Reshaping a minibinder against a class II aldolase/adducin family protein

The target was a class II aldolase/adducin family protein from Eubacteriales, possibly a single domain of it.

Target sequence: MKYRKEKKLIIEIGKMLYNKNFVASNDGNISMRVSDDEVLITATGVPKGAMGYQDIITIDMGGHVIDGKNKPSSEYKMHLEVYKKRKDVMACVHAHPQKTTAFSICEFDFNEVILPEVVLSIGNIGVAEYASPSSKELAGIIGEKASEYDAILLSNHGALTLGKDPYDAYYKMETLEHYFSIKLYTKILGNAKVLPEEEKAHLFDIRKSVYGK

Starting binder: SKLERLKRKYEKAMKKLWKFLYKGDKKKALKALLKAMRYRKKIRDLEPSKEYENQVKRLGEAVQLLIEDLEQQGDFNYGEKKEEFEEEAEKD

In silico complex, binder last:
């Protein structure tokens, strides 16, 4: 089986997404770039917590199915735009974590520094303005945001995270939901202490020098 | 004074709340939050104000959210564990 190890990673991430309640029903999708011309992606209509190898579809950079009997995720276009813009990105995770999705619907300043680990792991959070799910318009917006961001909120929709491998992309999704859970409590309870701009700049310097970001 | 002691206890409980929320230990966070709410209610009773009443309401909203988060994770039912959590919250 071609790409067996890579397909196994995608299946593992699907289980992790399901176990964390980041997906409901058949939503969410996971992709991995496996060569210059080939991307693995989850099939449409599959529950991410119960996938088999047959649920992982191989497509080319134009979206044509190379291997697999099922249709790829209807959202494949935005994944491909990421890989076209970012040669260092080898995996993408799209999910609907509840608090993260709630904040994608609301207008907030997402980039105040409350938790240093958020800056170190994902940097600034990008926001893609609303476009119809699965549309070429959304894919174009995602391609533009991918040039700058490793974590992107999709307005009124959910989030997309970019990583050097499927676990890296997945842990950024966990970090997003952890951050927005904390941020929700700060909104309810009030009086959040935001770190000063000097510390924000310092954290970005650490991110650049230590993590190559 | 009694009021100053209650305010210090409230601040200590809130520090524990944020510590456990940051760690993802939502059961310990709930215990700290219930304790913080108890102290804020006592402060309100000694020094009534609209501000303290609003703060008690917001603490209650946070309690409800945290219970819902815990119940979503499976095998947790606050109704069955209510006395345990409230007894722990009564400890100074």
């Amino acid at each position: 089986m071609k790409y067996r190890k890579e397909k196994k990673l995608i299946i593992e991430i699907g289980k992790m997404l399901y176990n964390k309640n980041f997906v409901a029903s058949n939503d969410g999708n996971i992709s991995m770039r496996v060569s210059d011309d080939e991307v693995l992606i989850t099939a449409t209509g599959v529950p991410k917590g119960a996938m088999g190898y047959q649920d992982i579809i191989t497509i080319d950079m134009g979206g044509h199915v190379i291997d697999g009997k099922n249709k790829p995720s209807s959202e494949y276009k935005m994944h491909l735009e990421v890989y076209k813009k970012r040669k260092d990105v080898m995996a993408c995770v799209h999910a609907h974590p509840q608090k993260t999705t709630a904040f994608s619907i609301c207008e907030f300043d997402f980039n105040e520094v409350i938790l240093p680990e958020v800056v170190l792991s994902i940097g600034n959070i990008g926001v893609a303005e609303y476009a119809s799910p699965s549309s070429k318009e959304l894919a174009g917006i995602i391609g533009e945001k991918a040039s700058e961001y490793d974590a992107i909120l999709l307005s009124n929709h959910g989030a997309l995270t970019l990583g050097k491998d499927p676990y890296d992309a997945y842990y950024k999704m966990e970090t997003l939901e952890h951050y927005f859970s904390i941020k929700l409590y700060t909104k309810i309870l009030g009086n959040a202490k935001v770190l000063p701009e000097e510390e924000k700049a310092h954290l970005f310097d650490i991110r650049k020098s230590v993590y190559g970001k | 004074s009694k009021l100053e002691r209650l305010k210090r206890k409230y601040e200590k409980a809130m520090k524990k709340l944020w510590k456990f929320l940051y760690k993802g230990d939502k059961k310990k966070a709930l215990k700290a939050l219930l304790k913080a709410m108890r102290y804020r209610k006592k402060i309100r009773d000694l020094e009534p104000s609209k501000e303290y009443e609003n703060q008690v309401k917001r603490l209650g909203e946070a309690v409800q959210l945290l219970i819902e988060d815990l119940e979503q994770q499976g095998d947790f039912n606050y109704g069955e564990k209510k006395e345990e959590f409230e007894e722990e919250a009564e400890k100074d």

The site was mostly helical, with a largely hydrophobic stretch from I182 to L189 and, nearby, L115 and the polar Q98, K99, E117 and H178. The 92-residue binder met it with helices 1 and 3. Residues numbered 98 and above belong to the target, and lower numbers to the binder.

Every structure and binding effect here was computed, not measured. In each trial, a script made swaps in the best design so far, the incumbent.

1. For the binder carrying L21M+E61T+A62S, predicted association with the target was strongly disfavored relative to the starting design. No reliable pose emerged. L21 on helix 1 had rested against Y185, and A62 on helix 3 against Y185 and L189, while E61 only grazed I188. Serine's hydroxyl may have suited that greasy patch poorly, though no swap was isolated.

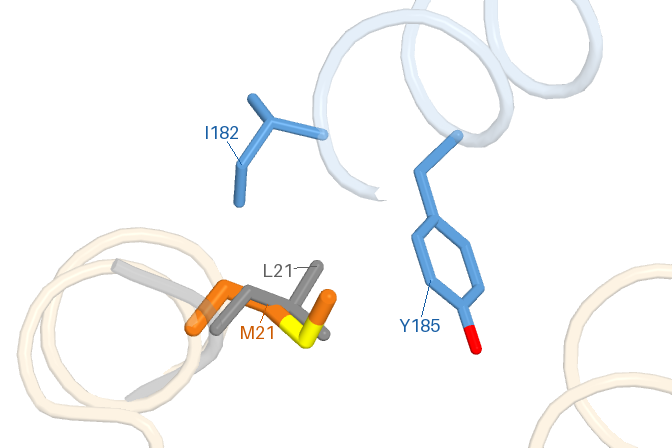
L21M overlaid on the earlier pose near I182 and Y185, with the old side chain gray, the new one orange and target residues blue. Here and below, any dashes link polar atoms that lie close in one sampled model; the text goes by what most predictions agree on, which may be fewer bonds.

2. A quick pass on Y22N+E61A+D69W suggested much weaker predicted binding, with no settled placement. Y22 had lain against L115 and hydrogen-bonded to E117, while D69 had formed a salt bridge with K99 and a hydrogen bond to Y185. Asparagine has less reach than tyrosine and tryptophan has no charge, so both polar anchors may have gone.

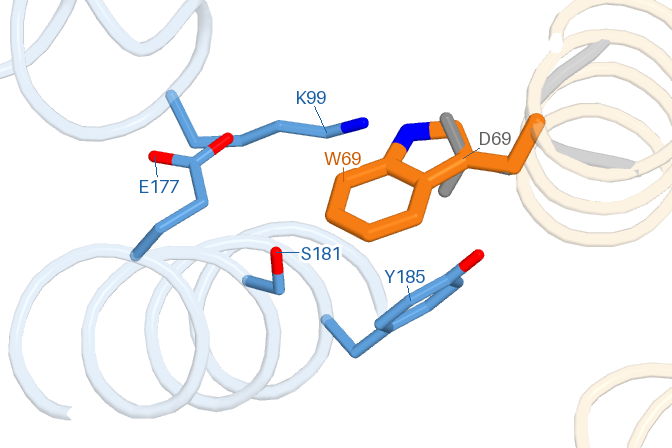
D69W overlaid on the earlier pose near K99 and Y185.

3. Swapped into the incumbent, L17S+L21Y+D69N severely impaired modelled binding and left the pose uncertain. L17 had only brushed L189, but L21 had sat directly against Y185, where tyrosine might be crowded. Asparagine kept roughly the shape of D69 without the charge that paired with K99.

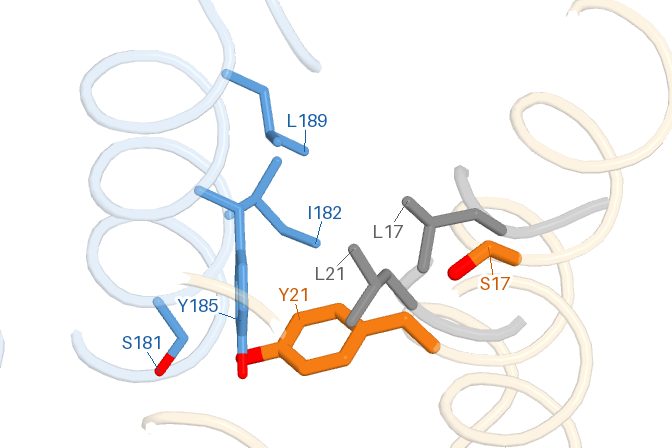
L21Y and L17S overlaid on the earlier pose near Y185 and L189.

4. The short version for Y22R+D69L+Q72E: far worse predicted binding. There was no dependable complex to inspect. Leucine could not reproduce the polar bonds of D69, and glutamate altered Q72's hydrogen bonding options with Q98. Arginine could in principle pair with E117, but its own effect was hidden.

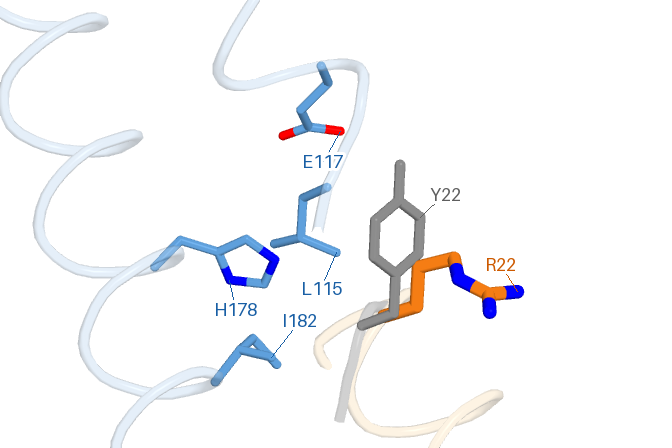
Y22R overlaid on the earlier pose near L115, E117 and H178.

5. For R58I+L65F+D69E, the predicted outcome was a large loss of affinity, without a trustworthy pose. R58 had lain against I188 and hydrogen-bonded to its backbone, which an isoleucine side chain cannot do. Phenylalanine added bulk where L65 met L184 and Y185, and glutamate kept D69's charge on a longer arm. Any of these could have disturbed helix 3.

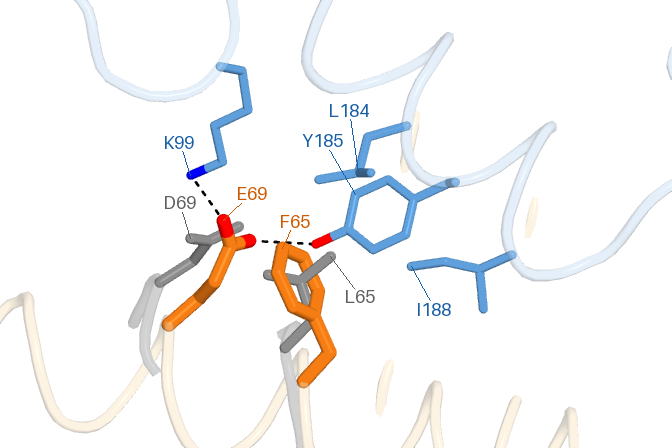
L65F and D69E with K99, L184 and Y185.

6. Under L21Y+D69Q+Q72T, computed binding was much worse and the binder's position unresolved. Tyrosine again enlarged a residue facing Y185, glutamine removed the charge opposite K99, and threonine may have been too short to reach Q98. Every variant lacking D69 had so far fared badly, although always with other swaps present.

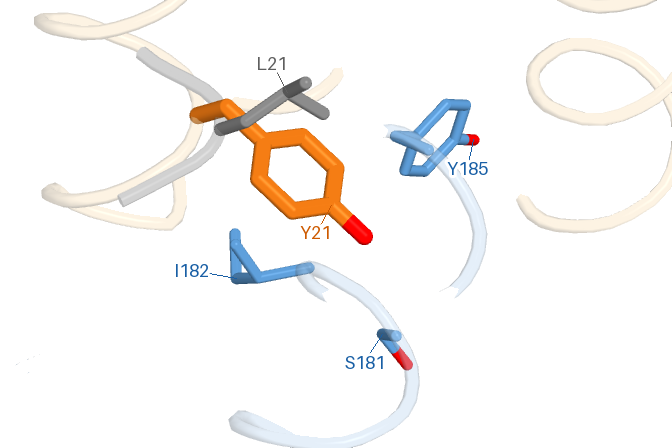
L21Y overlaid on the earlier pose near I182 and Y185.

7. With M14W+R58L+A62W, predicted association was heavily disfavored, and no convincing arrangement appeared. M14 had been marginal, just reaching L189. Leucine gave up R58's hydrogen bond to the I188 backbone, and tryptophan probably overfilled the space that alanine had occupied against Y185 and L189.

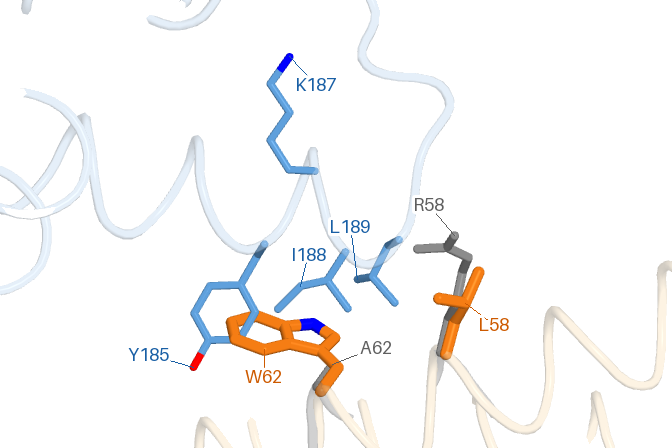
A62W and R58L overlaid on the earlier pose near Y185, I188 and L189.

8. On a quick pass, Y22F+E61S+L66D seemed to hurt predicted binding badly. The pose was unreliable. Phenylalanine lacked the hydroxyl that Y22 could offer E117, and serine replaced a peripheral glutamate. Aspartate put a charge where L66 had covered Y185, plausibly a costly place to shed water.

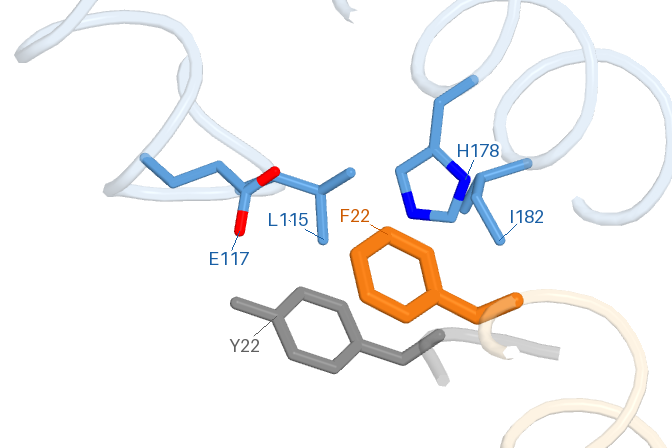
Y22F overlaid on the earlier pose near L115 and E117.

9. Introducing W18R+Y22R sharply impaired modelled binding, leaving no clear docking position. W18 had spread across Y185, T186 and L189, and Y22 had covered L115. Both rings on helix 1 became flexible, charged chains, and the hydrophobic surroundings of position 18 looked the less welcoming place for one.

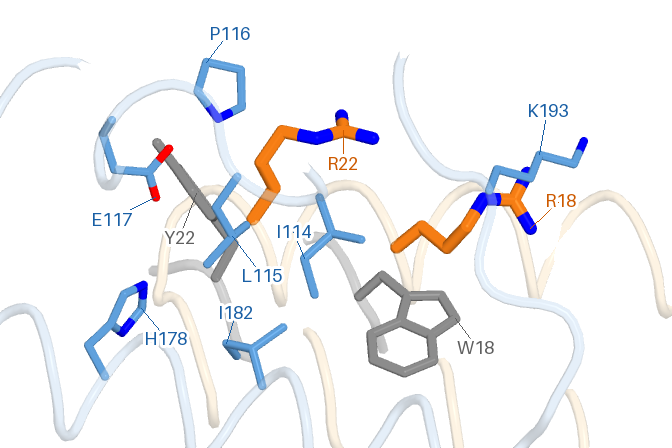
Y22R and W18R with L115, E117, H178 and I182.

10. In short, L59A+L66H was predicted to bind far worse. It had no credible pose, and the starting design remained the incumbent. Alanine trimmed the side chain that L59 had placed against L189, while histidine brought a rigid, polar ring to L66's spot beside Y185. The pair alone could not show which mattered.

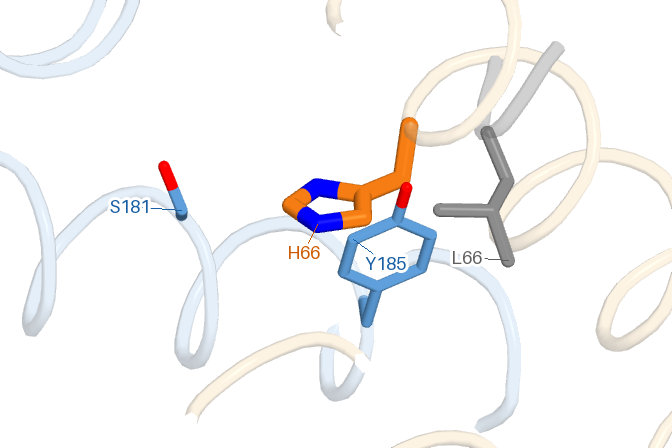
L66H overlaid on the earlier pose near S181 and Y185.

11. For L17F+W18Y+E61I, the prediction was a gain of affinity, and all three swaps were carried forward. F17 settled against Y185 and L189, where leucine had only skimmed L189. Y18 gave up tryptophan's contacts with those residues, kept T186, and added packing and a hydrogen bond with N191. I61 made a firmer contact with I188 than glutamate had, and L21 now reached I182. The two rings seemed to share out the surface, though the credit belonged to the whole set.

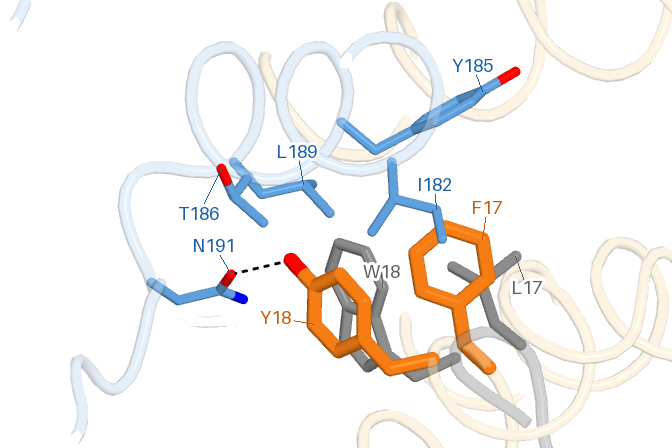
W18Y and L17F with Y185, T186, L189 and N191.

12. Under M14I+Y22R, computed binding was better, and this became the incumbent. I14 brushed L189 and N191 much as methionine had. R22 lost tyrosine's packing on E117 and I182 but kept L115 and the backbone hydrogen bond to H178, and it replaced the hydrogen bond to E117 with a salt bridge. That charge pairing was the likelier source of the gain. It also suggested that Y22R's companions had caused the losses in trials 4 and 9, although the background had since changed.

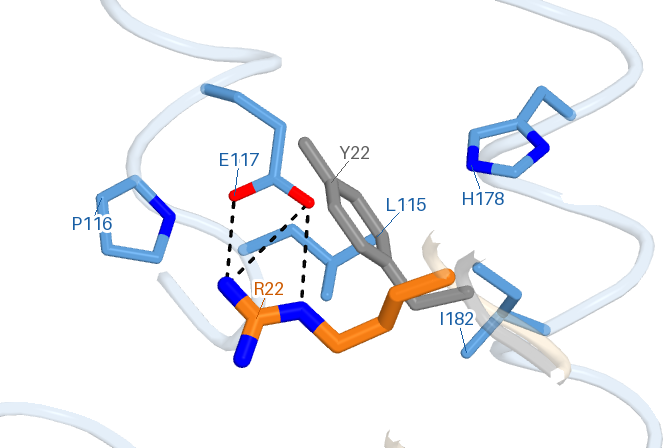
Y22R with L115, E117 and H178.

13. For the binder carrying A62E+L66F, predicted association was strongly disfavored relative to the incumbent, with no well-defined complex. Both positions had faced Y185, and A62 also met L189. Glutamate probably pushed a charge into close hydrophobic packing, while phenylalanine may have been too bulky a neighbor for the target's ring.

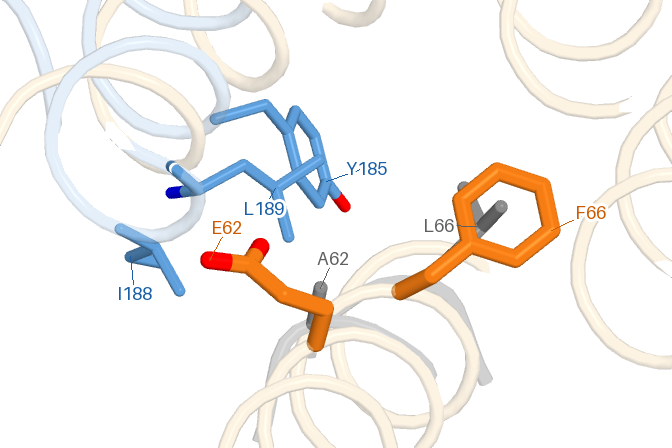
A62E and L66F overlaid on the earlier pose near Y185 and L189.

14. A quick look at R22M+L66I+D69K showed much poorer predicted binding and an indeterminate pose. Methionine could not keep R22's salt bridge to E117, and lysine at 69 would face the like-charged K99. Isoleucine also changed the shape against Y185, adding a branch near the backbone that helices tend to dislike.

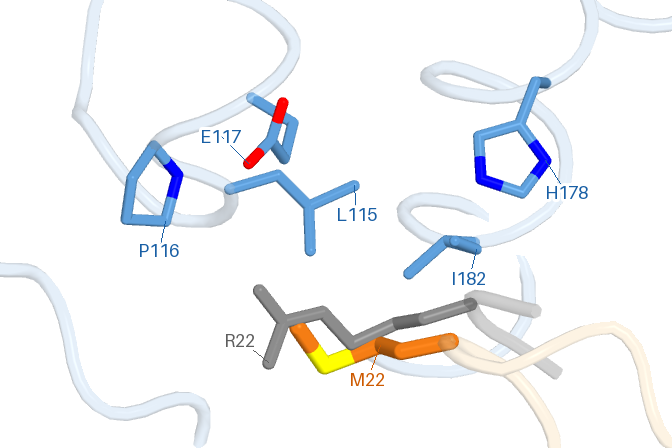
R22M with L115, E117 and H178.

15. Swapped into the incumbent, F17M+L21M+L66M left modelled binding about the same and was not kept. M21 preserved the contacts with I182 and Y185, and M66 kept both its packing and its backbone hydrogen bond with Y185. M17 lost Y185 and only grazed L189, and R22's backbone bond to H178 disappeared. Flexible methionine seemed a fair stand-in for leucine, making L21M a weaker suspect for trial 1.

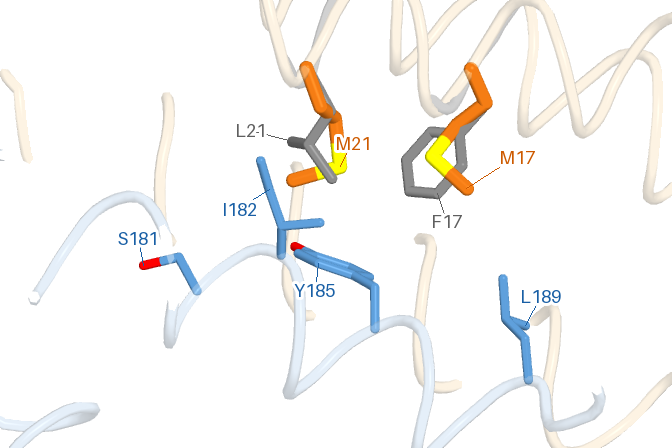
L21M and F17M with I182, Y185 and L189.

16. The short version for N54D+L59A+Y78W: better predicted binding, and a new incumbent. Neither position 54 on helix 3 nor position 78 on helix 4 touched the target steadily, before or after, and A59 retained only a faint contact with L189. The contacts did not explain the gain. Still, L59A's presence here pointed toward L66H as the problem in trial 10.

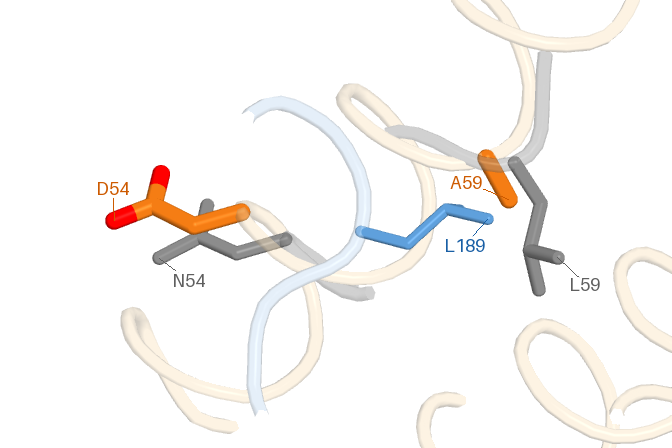
L59A and N54D with L189.

17. For K27E+L66A+E90A, the prediction was essentially no change in affinity, so the incumbent stayed. Positions 27 and 90 had no lasting target contact in either form. A66 still packed against Y185 and kept the backbone hydrogen bond, while D69 regained a hydrogen bond to Y185. Leucine's full length was apparently dispensable.

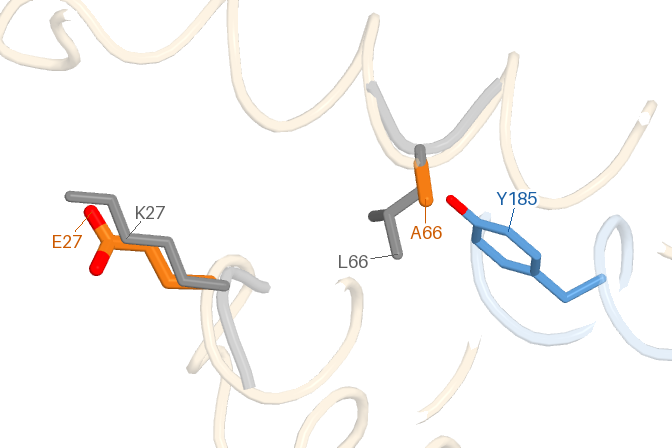
L66A and K27E with Y185.

18. Under L33V+L66A, computed binding was worse, and the swaps were dropped. L33 had reached from helix 2 to L189, and the shorter valine lost that contact. A66 kept its backbone bond to Y185 but no longer packed there. Since L66A had been tolerated in trial 17, L33V was the likelier cause, perhaps compounded by shrinking both residues.

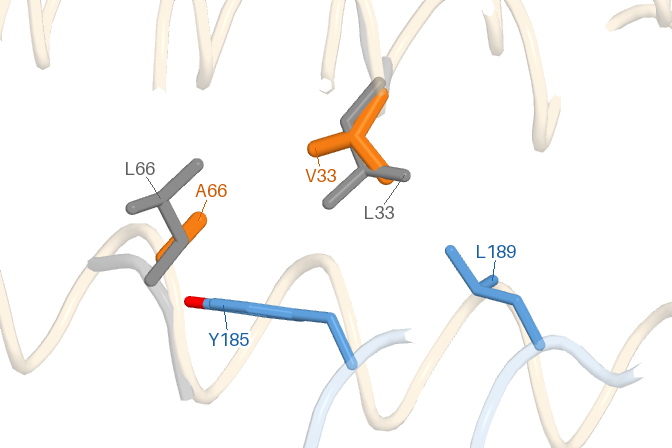
L66A and L33V with Y185 and L189.

The best design came from trial 16 and carried M14I+L17F+W18Y+Y22R+N54D+L59A+E61I+Y78W. Its predicted binding was far better than the starting design's, with a confidently modelled interface.

Final binder: SKLERLKRKYEKAIKKFYKFLRKGDKKKALKALLKAMRYRKKIRDLEPSKEYEDQVKRAGIAVQLLIEDLEQQGDFNWGEKKEEFEEEAEKD

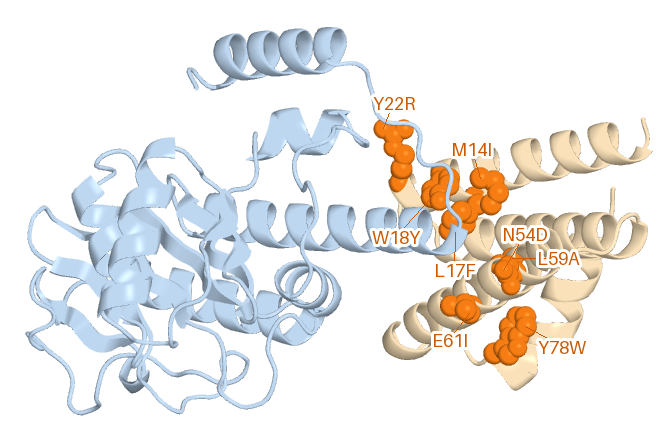
The whole final complex, with the target pale blue, the binder pale orange and side chains that differ from the start as orange spheres.

The predictions favored a hydrophobic cover over the target's Y185, I188 and L189. On helix 1, that meant I14 against L189, F17 against Y185 and L189 (though methionine was tolerated), an aromatic Y18 against T186, and leucine or methionine at 21 against I182 and Y185. Helix 2 contributed L33, seemingly long enough to reach L189 where valine was not. Helix 3 supplied R58 and I61 at I188, a small A62, L65 against L184 and Y185, and leucine, methionine or sometimes alanine at 66. Around this core, the models favored complementary charges, with R22 opposite E117 and D69 opposite K99.

The predictions argued against replacing R58, A62 or D69, putting arginine at 18 or tyrosine at 21, and placing a charged, aromatic or beta-branched side chain at 66. Each of those warnings came from combined swaps, so the blame on any single residue remained an inference.